Mutating a minibinder against an EfeO-type cupredoxin-like protein

The target was an EfeO-type cupredoxin-like domain-containing protein from an unclassified Methylocystis, and the sequence used may represent a single domain of it.

Target sequence: MIFGTKLSLRAYVLAALAASTPLSAEDVAEVSIQNSAFEPADVNVKSGTRVLFHNKDQVPHSIVGETGGREIFRSPDQVGEEETYAVVLSNIGEVNYYCGVHPGMKGKISVSK

The site consisted mainly of target strands and their neighboring loops, and the starting design was an 84-residue minibinder.

Starting binder sequence: QQPFDLSIRVDPDQVEFQIRPRGRRETVAYVIPLERSPAGGGRYDEAAFERVRRELLERESENLSEEDAERILDRIFAEMRRQQ

Co-folded model of the target and the binder:
């Protein structure tokens, strides 16, 4: 009988690593900004996923997203050290993004159902 | 004094809004596609407003009080109506 025994959260998490996928938080895809690059540069997400850009550089960066040459989002001009910018995209398709100051810093977000 | 910064941009086929709670280091943007009435007139139909409400409430209900969420929605809806 295990009624009086409560599996602790730590013990459950260790057992889950052996047998199953993690119990989730909300869907978040992180993109690190470091060494003046997006890592990973290309991400595939489901519609409604939070794409979180985390600036790990000491210099500020920005994120500008476009589809077909049309701007669909633009972060603040200066996302500073350890600041984040997140975007939630509901439209299916591809978004090309780049840093507004560093034209070689770019990537792609592919949004699926 | 507001407990968040909010910016809103309404384009013909989408709304983009960004929320930054005061004192926080995260800005969160939502890009939500919208359709205008196909019957002409260029007005957003009720489904467009409901989509915006649903997207905000699904993603931010644990981060915003009900009062703050309604204030944000009122401002977004006012801007959507102004751009019609």
């Amino acid at each position: 009988m295990i009624f009086g025994t409560k599996l602790s959260l730590r013990a459950y998490v260790l057992a889950a690593l052996a047998a199953s996928t993690p119990l989730s938080a909300e869907d978040v895809a992180e993109v690190s900004i470091q060494n003046s690059a997006f890592e990973p540069a290309d991400v595939n997400v489901k519609s409604g996923t939070r794409v979180l850009f985390h600036n790990k550089d000491q210099v500020p960066h920005s994120i500008v997203g476009e589809t077909g040459g049309r701007e669909i989002f633009r972060s603040p001009d200066q996302v500073g050290e350890e600041e984040t910018y997140a975007v939630v995209l509901s439209n299916i398709g591809e978004v090309n993004y780049y840093c507004g100051v560093h034209p070689g810093m770019k990537g792609k977000i592919s949004v699926s159902k | 004094q507001q407990p968040f910064d909010l910016s809103i941009r309404v384009d013909p086929d989408q709304v983009e809004f960004q929320i930054r709670p005061r004192g926080r280091r995260e800005t969160v943007a939502y890009v939500i596609p919208l359709e205008r009435s196909p019957a002409g007139g260029g007005r957003y139909d009720e489904a467009a407003f409901e989509r915006v409400r649903r997207e905000l409430l699904e993603r931010e209900s644990e981060n915003l009080s009900e009062e703050d969420a309604e204030r944000i929605l009122d401002r977004i809806f006012a801007e959507m109506r102004r751009q019609q």

The binder's third strand paired, backbone to backbone, with the target segment from Thr84 to Ser90. Its first two strands lay by target residues Arg70 to Arg74, and its first helix reached the target's Gly48, Arg50 and Ser90.

All structures and changes in binding were computed predictions, with no measurement to confirm them. Each variant was made from, and compared with, the best design so far, called the reference.

1. The D11F variant was predicted to bind the target about as well as the starting design. Asp11, on the binder's first strand, only grazed target Arg70, and phenylalanine merely brushed target Glu71. Elsewhere, binder Gln18 gained contact with target Tyr85, while binder Gln14 and Arg25 lost hydrogen bonds to the target backbone. The mutation was not kept.

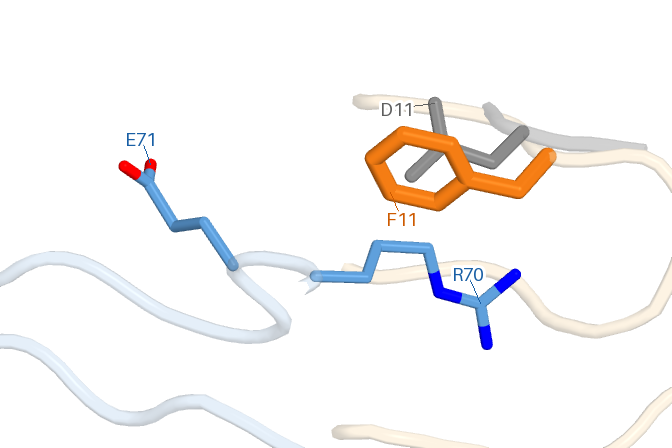
D11F is shown near target Arg70 and Glu71, with the old side chain gray, the new one orange and the target's residues blue. In every panel, a dashed line is a polar contact in that particular model; the description keeps to bonds found in a majority of the models.

2. E16D with V31A was probably indistinguishable from the reference in predicted binding. On the binder's second strand, Glu16 had only skimmed the target, whereas Asp16 formed a salt bridge with target Arg70 and rested against Ile72. On the third strand, Ala31 kept the backbone pairing but lost valine's packing against target Phe73 and Leu89. The binder also shifted, breaking the salt bridges from its Arg9 and Asp13 to target Glu71 and Arg70. Gains and losses may have cancelled, and neither mutation was retained.

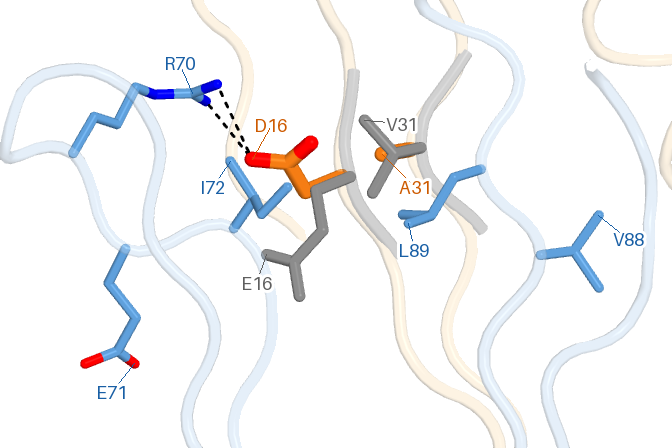
V31A and E16D appear with target Arg70, Glu71, Ile72, Val88 and Leu89, with the old binder overlaid on the new pose.

3. After E16D alone, the binder was expected to hold the target about as tightly as the reference did. Like glutamate, aspartate made only glancing contact with target Ile72, Phe73 and Arg74. Its salt bridge to target Arg70 did not reappear, suggesting that it had depended on the previous variant's shifted pose. The binder kept Glu16.

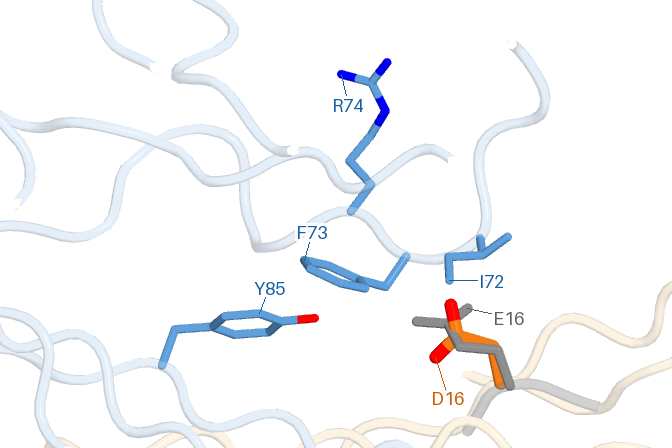
E16D is shown beside target Ile72, Phe73, Arg74 and Tyr85.

4. The D11E variant bound about as well as the reference in the prediction. Glutamate offered the same charge on a longer side chain, yet it remained at the fringe of target Arg70, as aspartate had. The extra reach produced no salt bridge, and the reference stood.

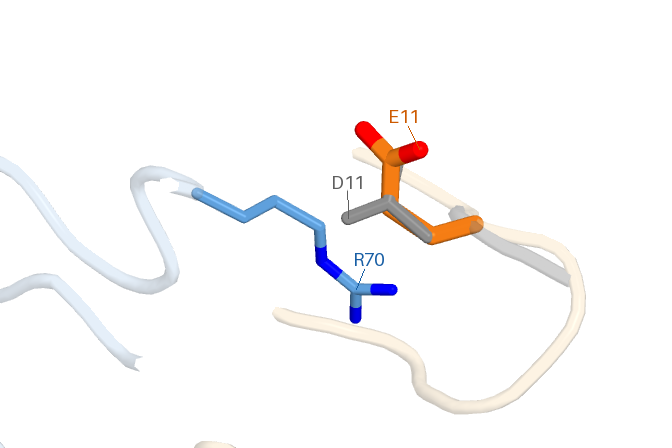
D11E is drawn near target Arg70, with the old binder superimposed on the new pose.

5. T27D probably made no difference to computed affinity. Thr27, on the binder's third strand, had lain against target Tyr85 and paired with the backbone of target Thr84 and Ala86. Aspartate lost the Thr84 bond but added contact with target Pro76, while binder Arg25 gained a salt bridge to target Glu83. The exchange appeared roughly even and was not adopted.

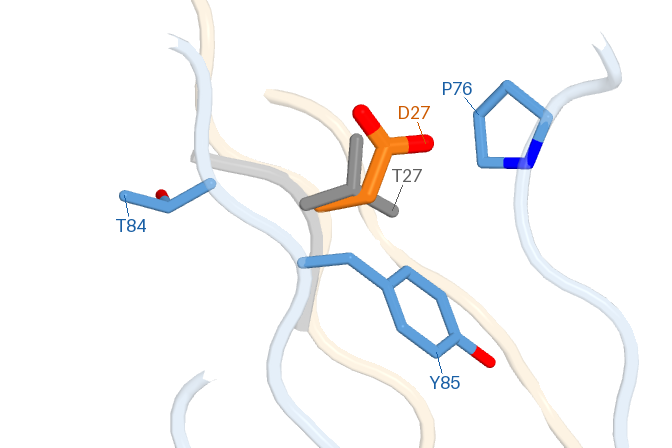
T27D is shown with target Pro76, Thr84 and Tyr85.

6. After A29G, the binder was predicted to hold the target more tightly than the reference did. In the middle of the binder's third strand, the Ala29 methyl group had pressed against target Tyr85 and Val87. Glycine gave up that packing but preserved the backbone hydrogen bonds to target Ala86 and Val88, and binder Thr27 gained contact with target Pro76. Glycine usually destabilizes a strand, so the benefit may have come from relieving a crowded fit. This variant became the reference.

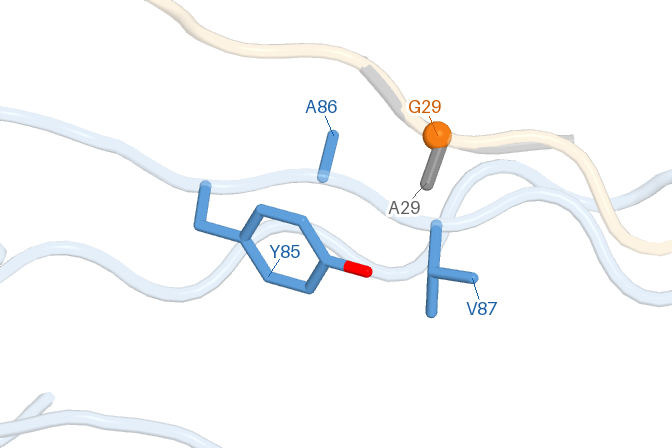
A29G is shown opposite target Tyr85, Ala86 and Val87.

7. The G29Q variant was predicted to bind far worse. Glutamine retained glycine's backbone pairing, added packing against target Phe73 and Tyr85, and hydrogen-bonded to Tyr85 and the backbone of target Arg74. However, binder Glu16 and Val31 lost their packing against target Phe73, as did binder Gln14 against target Ile72. The longer side chain seemed to make its contacts at its neighbors' expense, and Gly29 stayed.

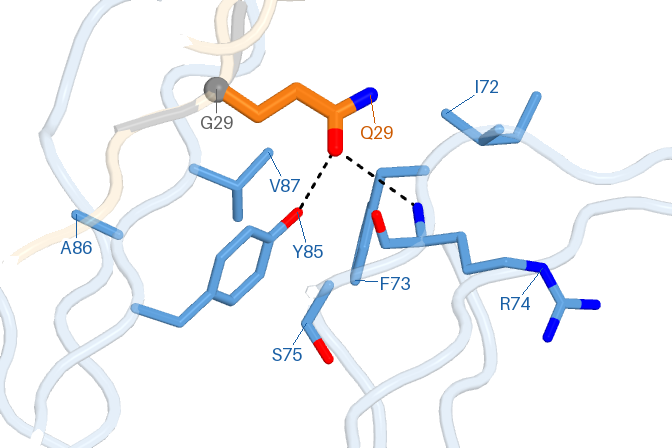
G29Q is drawn among target Ile72 to Ser75 and Tyr85 to Val87.

8. R25K with V31L came out far looser than the reference in the prediction. In the binder loop before the third strand, Lys25 still lay against target Glu83 but lacked arginine's hydrogen bond to the backbone of target Glu81. Binder Leu31 touched target Ile72 and Phe73, losing valine's contact with Leu89 and its backbone bond to Val88. Disrupted strand pairing was a plausible cause, although neither mutation was tested alone. Both were discarded.

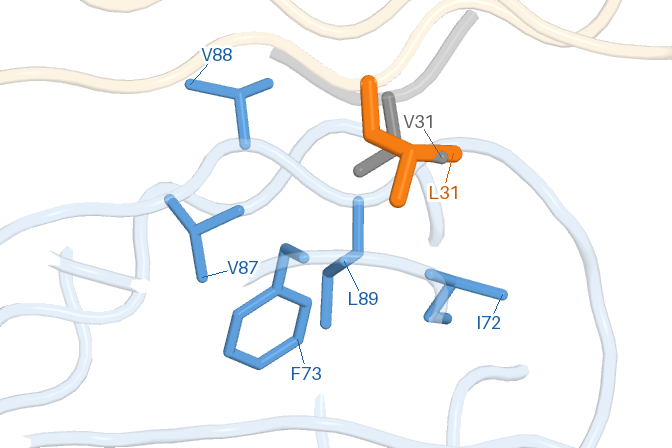
V31L is shown with target Ile72, Phe73, Val87, Val88 and Leu89.

9. After G29K, the binder was expected to hold on far more loosely than the reference did. Binder Gly29 had paired with target Ala86 and Val88, but the lysine variant could not be placed reliably, so its contacts were unknown. A long, charged side chain presumably fitted poorly where even alanine had been less favorable than glycine. The reference was unchanged.

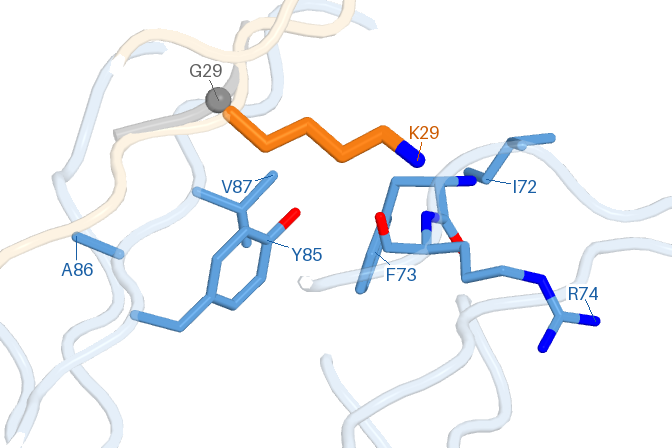
The G29K variant is laid onto the earlier design's pose, beside target Ile72 to Arg74 and Tyr85 to Val87.

10. The E16F variant was predicted to bind the target better. In the current reference, binder Glu16 lay against target Phe73. Phenylalanine packed against both Phe73 and Arg74, and binder Gln18 gained packing and a hydrogen bond with target Tyr85. An aromatic ring probably suited this partly nonpolar surface better than a carboxylate, which is costly to remove from water. The gain came despite the loss of salt bridges from binder Arg20 and Glu60 to target Glu83 and Arg50. E16F joined A29G in the reference.

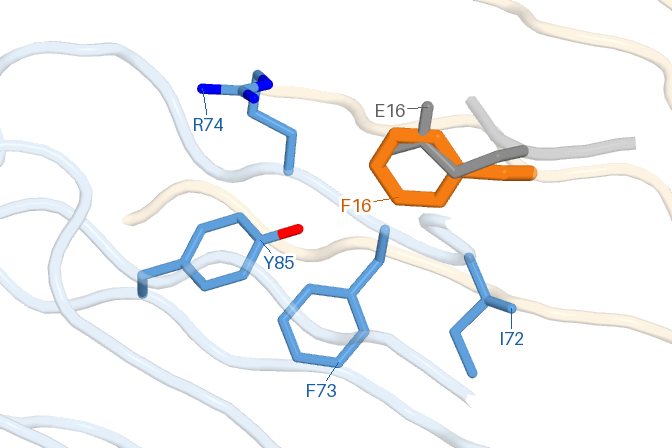
E16F appears alongside target Ile72, Phe73, Arg74 and Tyr85.

11. V31I was computed to be looser than the reference. Binder Val31 had contacted target Phe73 and Leu89 while pairing with the backbone of Val88 and Ser90. Isoleucine kept only the Phe73 contact, and binder Pro33 came away from target Ser90. The salt bridges lost with E16F returned without rescuing the variant. As with leucine, the extra bulk may have pried this end of the strand loose, and Val31 was retained.

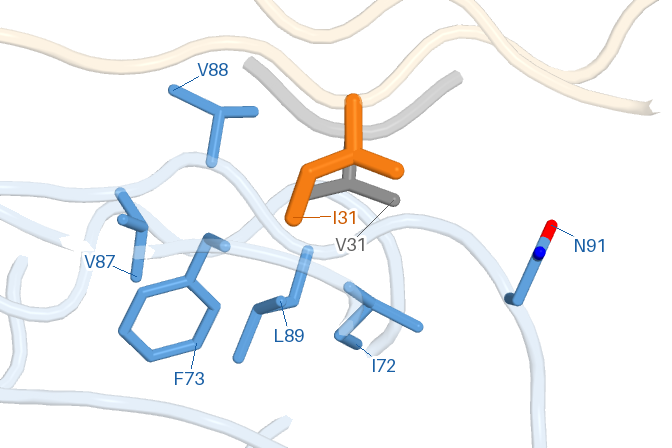
V31I is shown among target Ile72, Phe73, Val87, Val88, Leu89 and Asn91.

12. After D11F was made in the updated reference, the binder's predicted hold was about the same. Where aspartate had scarcely reached target Arg70 and Glu71, the ring now rested on target Arg70 and Ile72. Meanwhile, binder Arg9 lost packing against target Glu71, and binder Gln14 traded a hydrogen bond with target Ile72 for one with Asn91. The new packing brought no evident net benefit and was not kept.

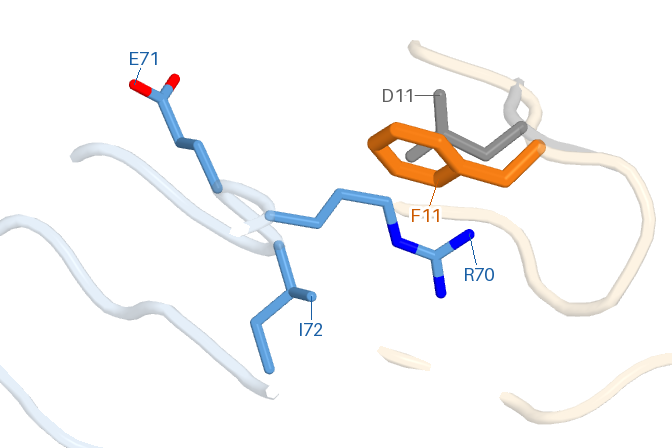
D11F is drawn next to target Arg70, Glu71 and Ile72.

13. The L57I variant was modelled as binding about equally well. Neither leucine nor isoleucine at this position in the binder's first helix made lasting contact with the target, consistent with the neutral result. Leu57 remained.

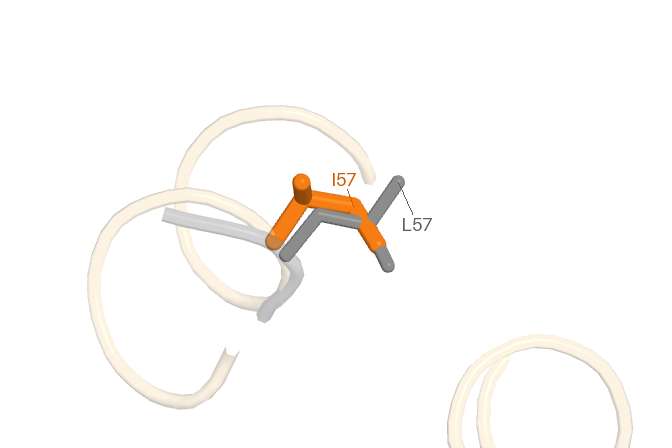
L57I is shown with no target residue close enough to be drawn.

14. G29V with R51S was predicted to be far looser than the reference. Binder Gly29 had paired with the target strand, while Arg51, in the binder's first helix, had only brushed target Ser90. No trustworthy pose emerged for the variant. Crowding by the branched valine would fit the other results at position 29, but a contribution from R51S could not be excluded. Neither was carried forward.

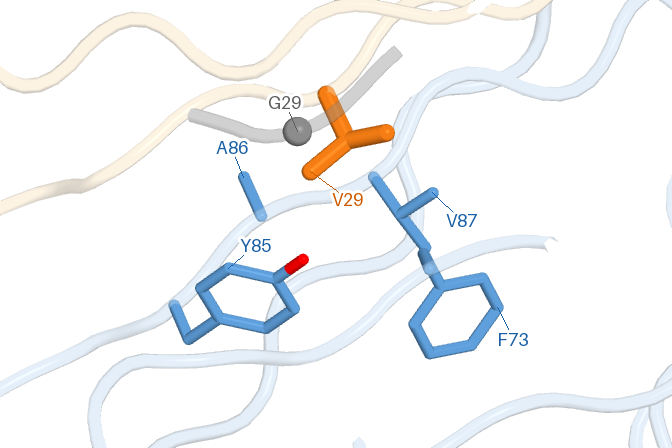
G29V is shown with target Phe73, Tyr85, Ala86 and Val87.

15. After E26N, the binder was expected to hold on about as tightly as before. Glutamate and asparagine alike only skimmed target Thr84 from this binder loop. Binder Glu60 regained its salt bridge to target Arg50, while binder Gln18 lost packing against target Tyr85. The charge at position 26 appeared dispensable, and the reference stood.

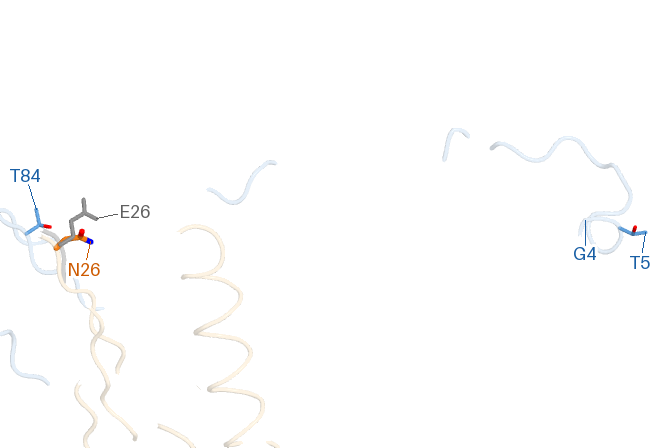
E26N appears with target Gly4, Thr5 and Thr84.

16. R59H with S61G was computed to be tighter than the reference. In the binder's first helix, Arg59 had hydrogen-bonded to the backbone of target Gly48 and formed a salt bridge with target Glu26, but it also sat near the like charge of target Arg50. Histidine lost the salt bridge, kept the hydrogen bond and nestled against target Gly48 and Val88. Binder Glu55 also gained a hydrogen bond to target Ser90. Binder position 61 had no persistent target contact before or after. A compact, mostly neutral ring may have eased repulsion while adding packing, but the mutations were never separated, and both entered the reference.

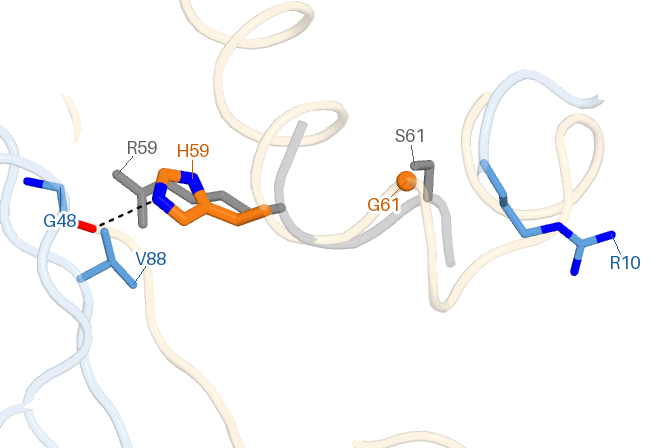
R59H and S61G are shown with target Arg10, Gly48 and Val88, with the old binder overlaid on the new pose.

17. The D11F variant of this reference was predicted to bind about as well as its parent. Phenylalanine leaned on target Arg70, which aspartate had only grazed. Binder Gln14 gained a hydrogen bond to target Asn91, but binder Arg9 lost its bonds to the backbone of target Glu71 and Ile72. Again the ring seemed only to reshuffle contacts, and Asp11 stayed.

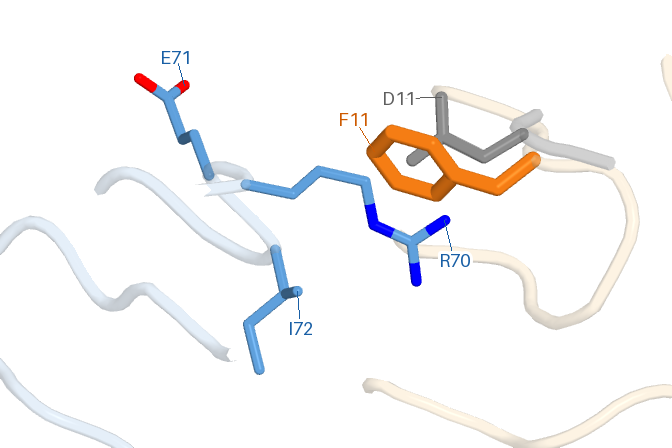
D11F is shown beside target Arg70, Glu71 and Ile72.

18. E62K was probably indistinguishable from the reference in predicted affinity. It reversed a charge in the binder's first helix, but neither side chain engaged the target consistently. Binder Arg25 gained a hydrogen bond to the backbone of target Glu81 with no apparent benefit, and the mutation was dropped.

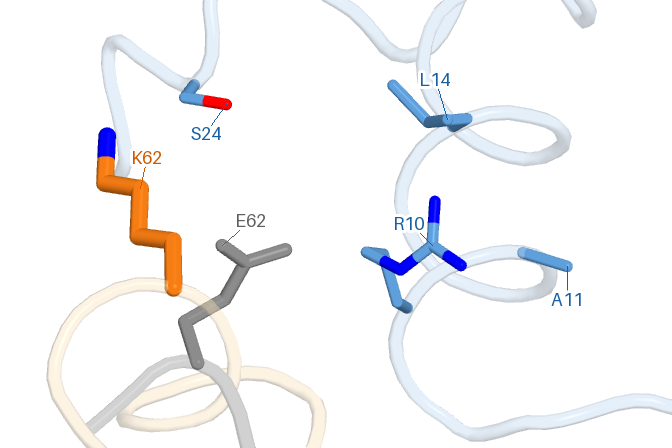
E62K is drawn with target Arg10, Ala11, Leu14 and Ser24.

The best design overall was variant 16, which carried E16F, A29G, R59H and S61G. It was predicted to bind far better than the starting design, and its interface was modelled with confidence.

Final binder sequence: QQPFDLSIRVDPDQVFFQIRPRGRRETVGYVIPLERSPAGGGRYDEAAFERVRRELLEHEGENLSEEDAERILDRIFAEMRRQQ

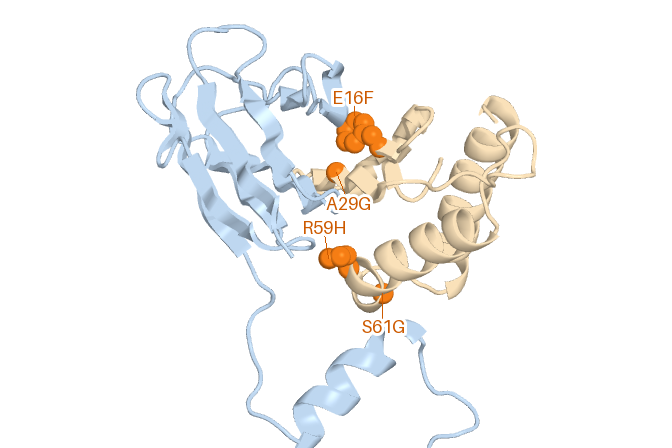
The whole final complex is shown with the target pale blue, the binder pale orange and the side chains that differ from the start as orange spheres.

The predictions favored a binder whose third strand paired closely with the target, through backbone hydrogen bonds from binder positions 27, 29 and 31 to target Ala86, Val88 and Ser90. Position 29 did best as glycine. Alanine was less favorable, and every variant with a larger residue fared far worse. Valine suited position 31, reaching target Phe73 and Leu89 with the pairing intact. Alanine was tolerated there alongside E16D, whereas the variants containing isoleucine or leucine lost ground.

Around that strand, the predictions favored an aromatic ring at binder position 16 against target Phe73, and histidine at 59 against target Gly48 and Val88, tested only together with glycine at 61. Binder Val28, Tyr30 and Pro33 supplied further packing, and Arg9, Asp13, Gln14, Gln18, Arg25 and Glu55 made polar contacts, though none was mutated on its own. The substitutions tried at binder positions 11, 26, 27, 57 and 62 changed little. The main thing to avoid for predicted binding was extra bulk at positions 29 and 31, even when the larger side chain made new contacts of its own.